# Mutational analysis of a minibinder against a Uma2 family endonuclease

The site on this actinomycete Uma2 family endonuclease mixes aromatic and aliphatic side chains with arginines, carboxylates and other polar groups. A binder must cover the greasy surface while leaving the charges with either a partner or access to water.

Target sequence: MTVDDMALLPPDVGRYELVGGRVELSHPQVLWHARAVSRLAYAVGLRAPRGLEVLFAPVVIFNDERTHCRRPDLTVFSRDAWAEPWLASPPLLAVEVASAETAARDYRQKFFEYAEFGIPAYWIIGPDKHWPAIDEFRLDDGEYRHVQQIAGEDAFATDFPFPLRLVPHWLFADGPWRERISGEGA

Starting binder, an 89-residue helical minibinder: MRLSEALRELLEAFKENGDLDGDDIHEILEFFIEHYGLEFDDVLDELQKQVKEANDDGDDDGSDDFLQLFFYFLKFRAKYQREQRERER

Structure prediction before any mutation:
């Protein structure tokens, strides 16, 4: 099965990914996950330079045979890489919002896949929504190197793909998250 | 015992018992941190080294096992940090 075959599957069953031509289906995203991804897209998008796209759950094609695709929870990529209908080159950043249950195996597979594809930055966020952590990985000589872990109410700060600050807590918590998520003030 | 040997023994205990839970692992790692003076970064570096070596050798099961332990240790580090801050309050 290719991505083009996958696009013909029933759209209301769930999200589809392809692993070696085999369809993988995820259950509908639970509310706390949707919240975190939505807030992440807001915070990252607010700071993104004009030449960068910030999209949630885009289809990314990893191979020329179009038999392997993933849908990272968030991507950042150059508008110069825009391709219809699916992204077919490595984004600058892929982000996964993890749960304790969903997939130690999936994140391990993606860890190798994203590095091999050449995605320069990979973030894993979670899994405890009450004390979430952001773990930042950067591509170095074909493999990911762990850069930092920032958790709870501390501010995560990075310069790649552009200067950005995030407070992990405010991706998930009730309250004035718009004012607090960047960690720069009330 | 070298850190690499200790991590291999921990991994084998995971696989043999099949029933080690996060609390058991948390207690073992907390003991190593506090009594042997291990740094989180030293453990993370060794786990990444083991993943790389297994991957380079074509040992897919071994690389996956060490990566699983690596991600588990990242969760442990975050939980340990929270607990230390709660004790200081």
């Amino acid at each position: 099965m290719t991505v083009d075959d996958m696009a013909l599957l029933p759209p209301d069953v769930g999200r589809y990914e392809l692993v070696g031509g085999r369809v993988e289906l995820s259950h509908p995203q639970v509310l706390w996950h949707a919240r975190a991804v939505s807030r992440l897209a807001y915070a990252v998008g607010l700071r993104a330079p004009r030449g960068l796209e910030v999209l949630f759950a885009p289809v990314v094609i990893f191979n020329d045979e179009r038999t392997h695709c993933r849908r990272p929870d968030l991507t950042v990529f150059s508008r110069d890489a825009w391709a219809e209908p699916w992204l077919a080159s490595p984004p600058l950043l892929a982000v996964e919002v993890a749960s304790a249950e969903t997939a130690a195996r999936d994140y391990r597979q993606k860890f190798f896949e994203y590095a091999e594809f050449g995605i320069p930055a990979y973030w894993i966020i979670g899994p405890d929504k009450h004390w979430p952590a952001i773990d930042e990985f950067r591509l170095d000589d074909g493999e990911y190197r762990h850069v930092q872990q920032i958790a709870g109410e501390d501010a995560f700060a990075t310069d790649f793909p552009f200067p950005l600050r995030l407070v992990p807590h405010w991706l998930f918590a009730d309250g004035p998250w718009r004012e607090r998520i960047s960690g720069e003030g009330a | 015992m070298r850190l690499s040997e200790a991590l291999r023994e921990l991994l084998e205990a995971f696989k043999e018992n099949g029933d080690l839970d996060g609390d058991d692992i948390h207690e073992i790692l907390e003991f190593f941190i506090e009594h042997y003076g291990l740094e989180f970064d030293d453990v993370l570096d060794e786990l990444q080294k083991q993943v790389k070596e297994a991957n380079d050798d074509g040992d897919d099961d071994g690389s996956d096992d060490f990566l699983q332990l690596f991600f588990y240790f990242l969760k442990f580090r975050a939980k340990y940090q929270r607990e230390q801050r709660e004790r200081e309050r």

All structures and effects on binding came from computational prediction, and none was measured. Each round mutated the binder and compared the result with the parent, the best design up to that point.

## Round 1: K52→Y, S63→W, D64→Y

Together, K52→Y in helix 3 and S63→W and D64→Y in helix 4 were predicted to destabilize the complex. Y52 reached target F111, F112 and the Y144 backbone, and W63 rested against F112, which the serine had only grazed. However, the salt bridges from K52 to target E143 and from D64 to target R108 disappeared, although Y64 hydrogen-bonded to R108. The added aromatic contact may not have repaid those losses. The parent was retained.

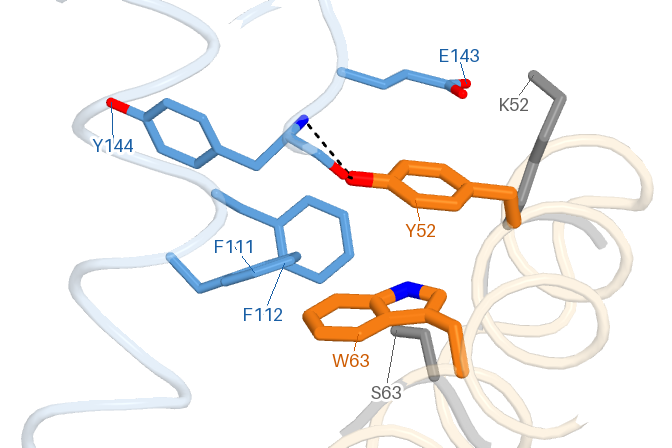
K52→Y and S63→W near target F111, F112, E143 and Y144, with old side chains gray, new ones orange and target residues blue. Here and below, any dashes link polar atoms that lie close in one sampled model; the text counts only contacts that most of the models share.

## Round 2: Q48→E

Q48→E, in helix 3, was predicted to be beneficial and became the parent. The residue's hydrogen bond moved from the backbone of target Y144 to that of H146. Elsewhere, binder S63 settled against target F112, and binder K75 left target P127. These exchanges do not clearly explain the gain.

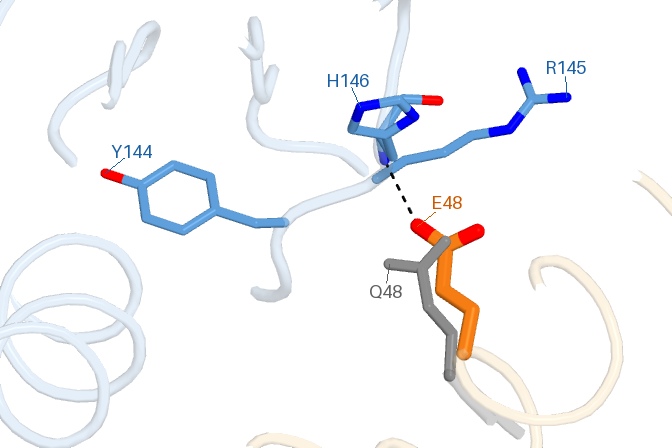
Q48→E beside target Y144, R145 and H146.

## Round 3: D64→L, Q68→E, L74→Q

With D64→L, Q68→E and L74→Q, all in helix 4, predicted binding was much weaker. In the parent, D64 and Q68 lay against target R108, while L74 covered target D135 and H146. The variant could not be placed reliably, leaving the cause unresolved, and it was discarded.

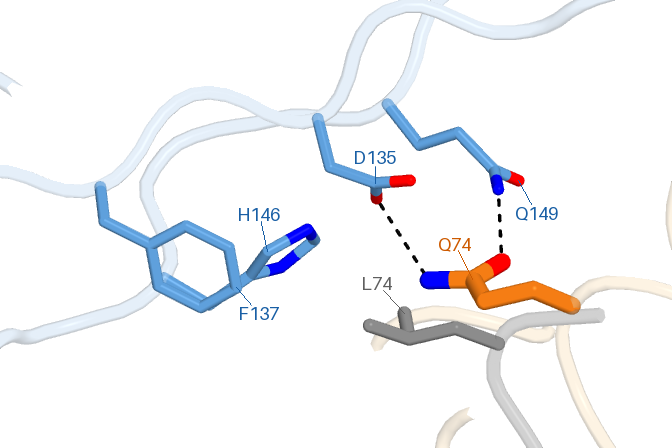
L74→Q with target D135, F137, H146 and Q149.

## Round 4: N55→K, D64→L, K75→F

The combination of N55→K in helix 3 with D64→L and K75→F in helix 4 was predicted to stabilize the complex. K55 lay against target F112, which the asparagine had scarcely reached. L64 contacted both F112 and R108 and hydrogen-bonded to R108 through the backbone, while neighboring binder D65 took over the salt bridge. F75 covered target A104, I124 and P127, where the lysine had lacked a steady partner.

Binder Q68 also gained contact with target A104 and R105, whereas binder E48 and F70 lost target H146. Greater nonpolar burial with the charge on R108 still paired plausibly explains the gain, though no single mutation can be credited. All three were carried forward.

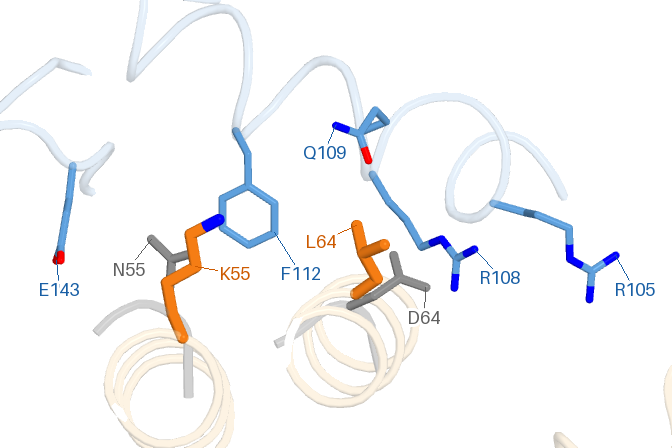
D64→L and N55→K among target R105, R108, Q109, F112 and E143.

## Round 5: K52→S, Q68→E, L74→Q

K52→S, Q68→E and L74→Q were predicted to be strongly deleterious as a set. E68 formed salt bridges with target R105 and R108, but the short S52 lost the one to target E143, and Q74 no longer rested on target D135. The new ion pairs apparently did not compensate, and the parent stood.

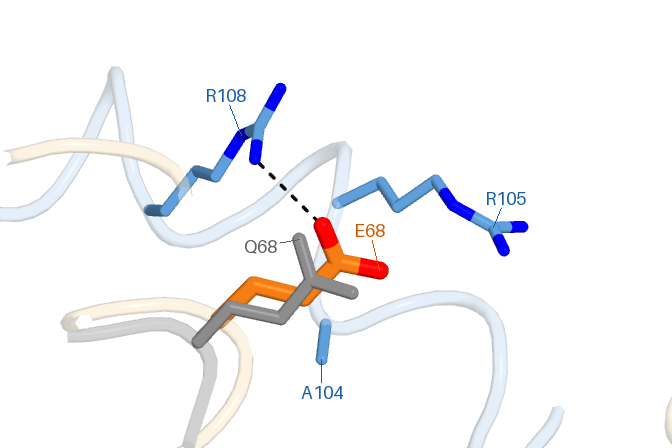
Q68→E facing target A104, R105 and R108.

## Round 6: S63→A

Predicted binding was weaker after S63→A, which was not adopted. Both serine and alanine touched target F112, so the contacts do not account for the cost of removing the hydroxyl.

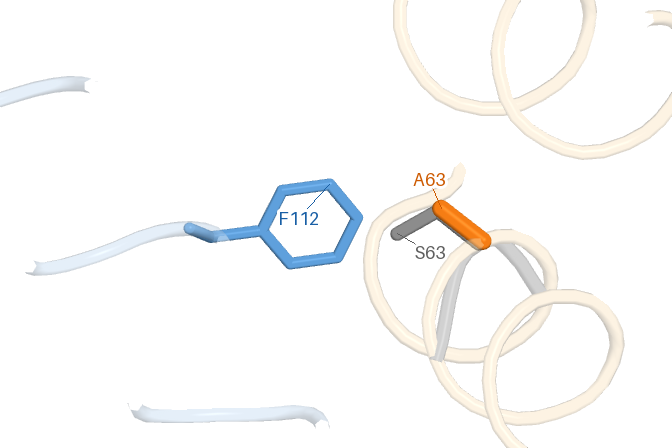
S63→A next to target F112.

## Round 7: H26→K, Y72→W, R85→V

H26→K in helix 2, with Y72→W and R85→V in helix 4, was predicted to destabilize the complex severely. Histidine had rested on target E101, but lysine made no lasting contact despite its complementary charge. W72 touched target A104 as the tyrosine had, and V85 lost a marginal contact with target W131. These modest changes leave the size of the effect unexplained. The variant was dropped.

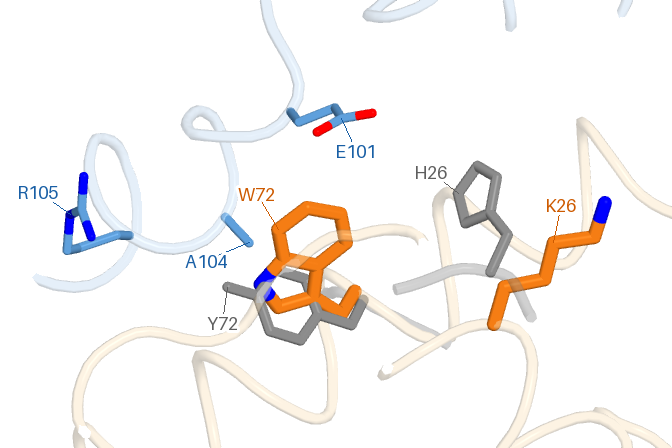
Y72→W and H26→K near target E101, A104 and R105.

## Round 8: Y72→F, L74→Q, A78→K

The helix 4 mutations Y72→F, L74→Q and A78→K gave much weaker predicted binding, and the parent was kept. No dependable binding mode emerged. A78 had sat at the edge of contact with target W131, A133, Q149 and A151, where a lysine might be crowded, but the changes at 72 and 74 could also have been responsible.

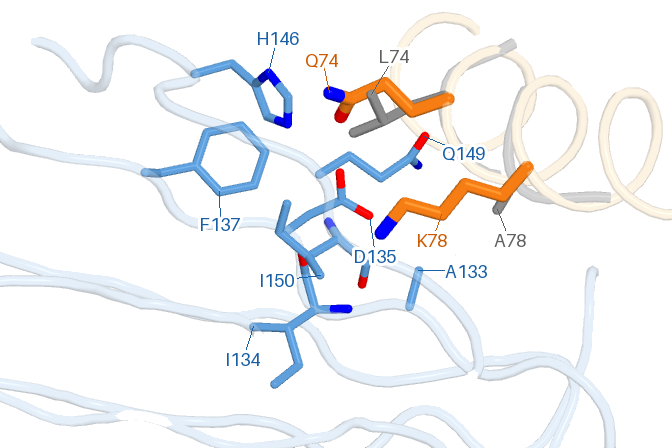
L74→Q and A78→K laid onto the parent's pose, near target A133, D135, F137, H146 and Q149.

## Round 9: K52→P, Y72→F, A78→E

K52→P, Y72→F and A78→E were together predicted to be highly deleterious and were rejected. The binder's position was again uncertain. Proline cannot pair with target E143 and may have distorted helix 3, while glutamate added bulk and charge at 78 and phenylalanine removed a hydroxyl at 72. Their contributions could not be separated.

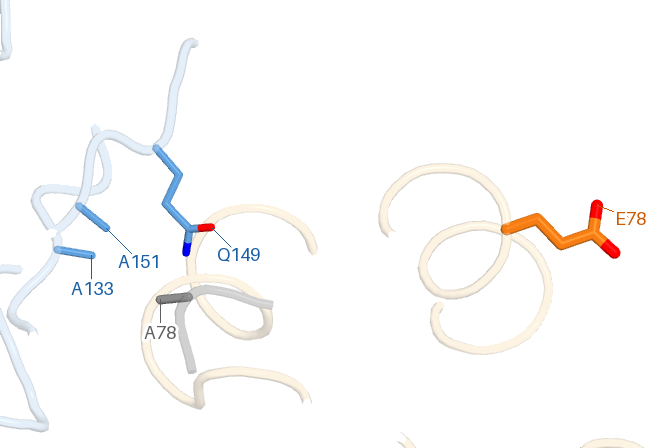
A78→E laid onto the parent's pose, beside target A133, Q149 and A151.

## Round 10: R85→Y

R85→Y was predicted to be roughly neutral, so the parent remained. The arginine only brushed target W131 and the tyrosine found no stable partner, suggesting that this end of helix 4 contributed little.

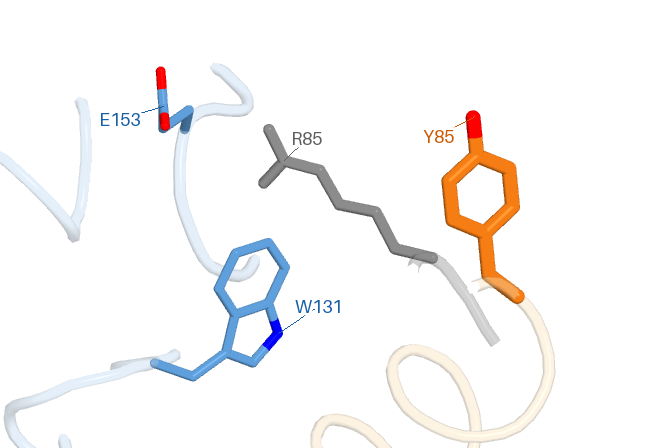
R85→Y near target W131 and E153.

## Round 11: L67→I

L67→I, in helix 4, left predicted binding essentially unchanged and was not taken up. Isoleucine met target R108, F111 and F112 just as leucine had, although binder L64 lost its backbone hydrogen bond to R108. This nonpolar patch appeared to accept either branching pattern.

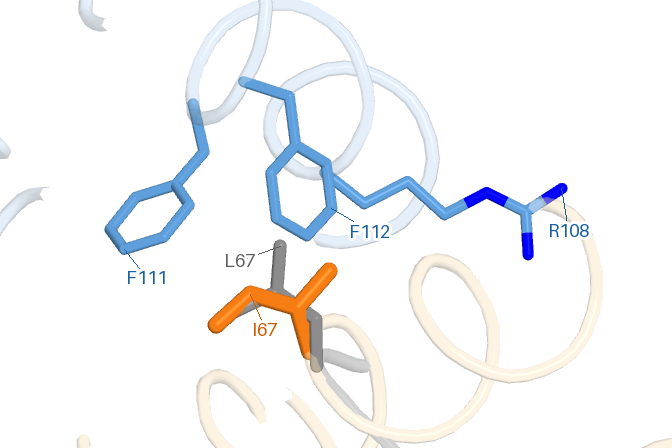
L67→I against target R108, F111 and F112.

## Round 12: D65→E, L74→V, R77→M

A large destabilization was predicted for D65→E, L74→V and R77→M in helix 4. E65 kept the charge but lost the salt bridge to target R108. The shorter V74 retained target D135 but no longer reached H146, and M77 touched target Q149 without the arginine's hydrogen bond. Any of these losses may have mattered, and the parent was preserved.

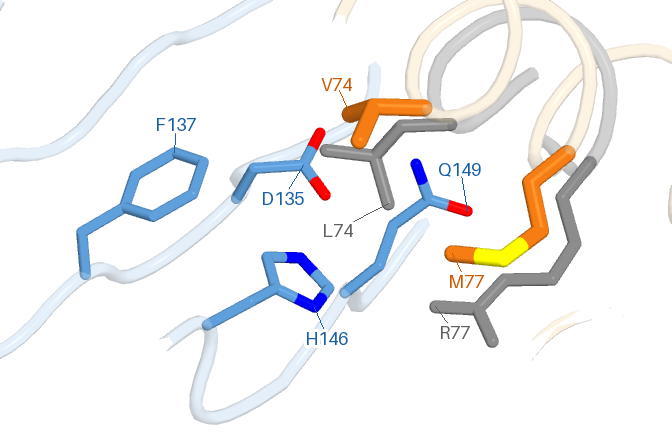
L74→V and R77→M with target D135, F137, H146 and Q149.

## Round 13: Q68→L, Q81→V, R82→L

Predicted binding became far weaker with Q68→L, Q81→V and R82→L, and the set was discarded. No trustworthy pose was obtained. In the parent, Q68 hydrogen-bonded to target R108, which a leucine side chain cannot do, and R82 lay on target W131, while Q81 had no steady contact. Disturbing either interaction could have contributed.

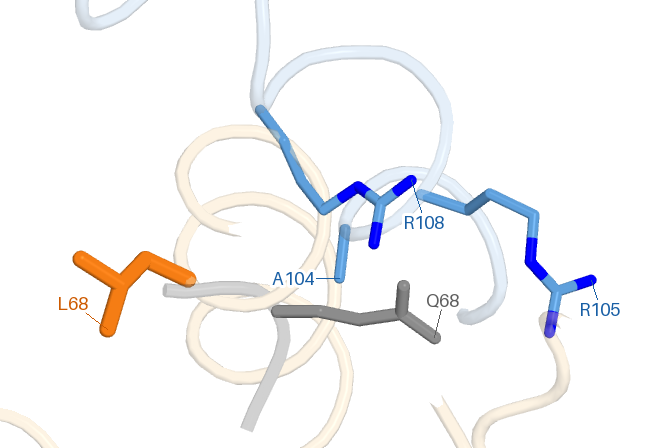
Q68→L laid onto the parent's pose, near target A104, R105 and R108.

## Round 14: L74→Q

On its own, L74→Q was predicted to destabilize the complex greatly and was not kept. Glutamine hydrogen-bonded to target D135 and H146 and preserved the backbone bond to Q149, but lost the leucine's packing on D135. The new bonds probably failed to repay the cost of stripping water from an amide. This mutation may also have accounted for much of the loss in rounds 3, 5 and 8.

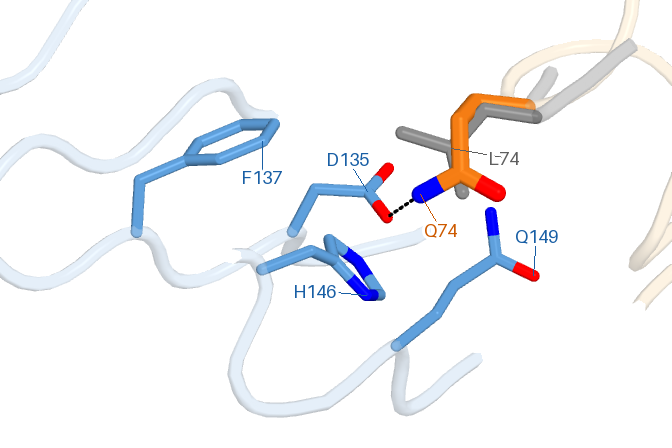
L74→Q among target D135, F137, H146 and Q149.

## Round 15: H26→D, K55→L, L74→Q

H26→D, K55→L and L74→Q jointly gave far weaker predicted binding, and the parent stayed. The variant had no well-defined placement. D26 might be repelled by target E101, but because L74→Q alone was predicted to be so costly, little could be inferred about position 26 or about leucine in place of K55 beside target F112.

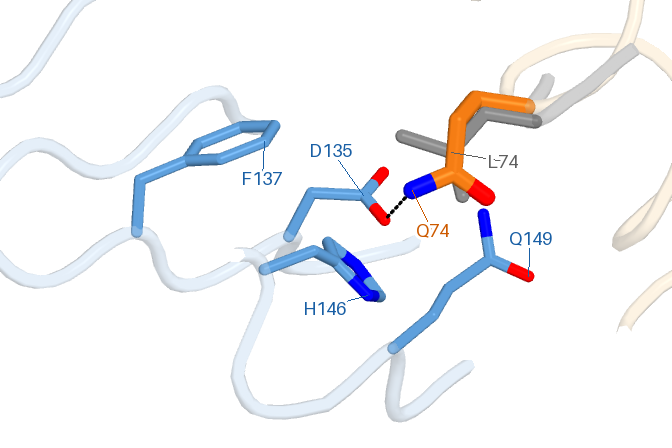
L74→Q shown with target D135, F137, H146 and Q149.

## Round 16: L64→E

L64→E was predicted to be markedly deleterious and was rejected. Glutamate still touched target R108 but formed no salt bridge, and it lost both the backbone hydrogen bond and the contact with target F112. Binder S63 also left F112, and binder D65 lost its pairing with R108. Leucine therefore seemed to suit this spot by spanning the aromatic ring and the arginine's hydrocarbon stem.

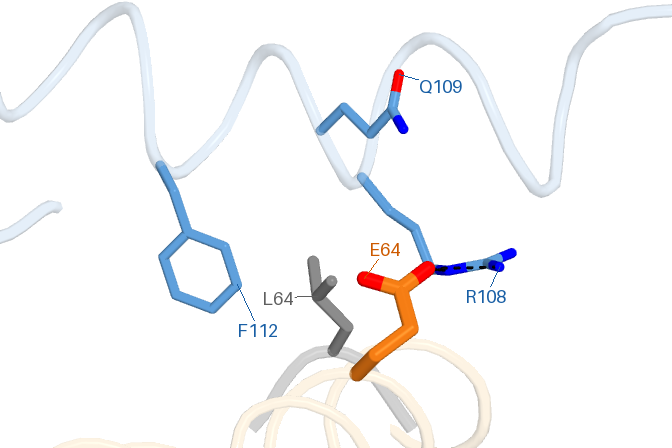
L64→E beside target R108, Q109 and F112.

## Round 17: L74→R, A78→S, Q81→F

For L74→R, A78→S and Q81→F, the prediction was a sharp destabilization, and the parent was retained. The complex could not be modelled with confidence. Arginine might have paired with target D135, yet the outcome was consistent with a preference for leucine at 74, although the other mutations prevented firm attribution.

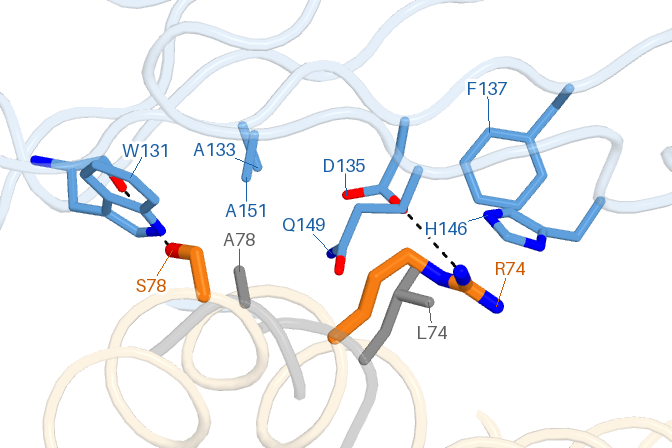
L74→R and A78→S near target W131, A133, D135, F137, H146, Q149 and A151.

## Final design and site requirements

The best design came from round 4 and carried Q48→E, N55→K, D64→L and K75→F. Its interface was modelled with confidence, and its predicted binding was much stronger than that of the starting binder.

Final sequence: MRLSEALRELLEAFKENGDLDGDDIHEILEFFIEHYGLEFDDVLDELEKQVKEAKDDGDDDGSLDFLQLFFYFLFFRAKYQREQRERER

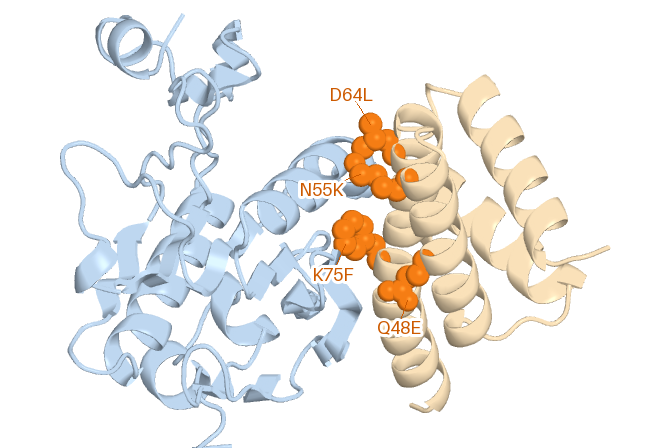
The final complex, with the target pale blue, the binder pale orange and side chains that differ from the start as orange spheres.

The predictions favored a nonpolar face on binder helix 4. L64 and L67 (or isoleucine at 67) covered target R108 and F112, while F70, F71 and F75 spread over the surface formed by target A104, F111, I124, P127 and F137. Of those phenylalanines, only F75 was introduced by mutation, and it was never tested alone. Position 74 favored leucine despite its polar neighbors, target D135 and H146.

Around this face, the favored design paired binder K52 with target E143, D65 and Q68 with target R108, and R77 with target Q149, though these positions were varied only in combination. Serine was preferred over alanine at 63 and glutamate over glutamine at 48, while 85 tolerated tyrosine.

The predictions argued most clearly against glutamine at 74 and glutamate at 64, and more tentatively against long charged residues at 78. They favored keeping nonpolar packing intact, even where a nearby target charge seemed to invite a polar partner.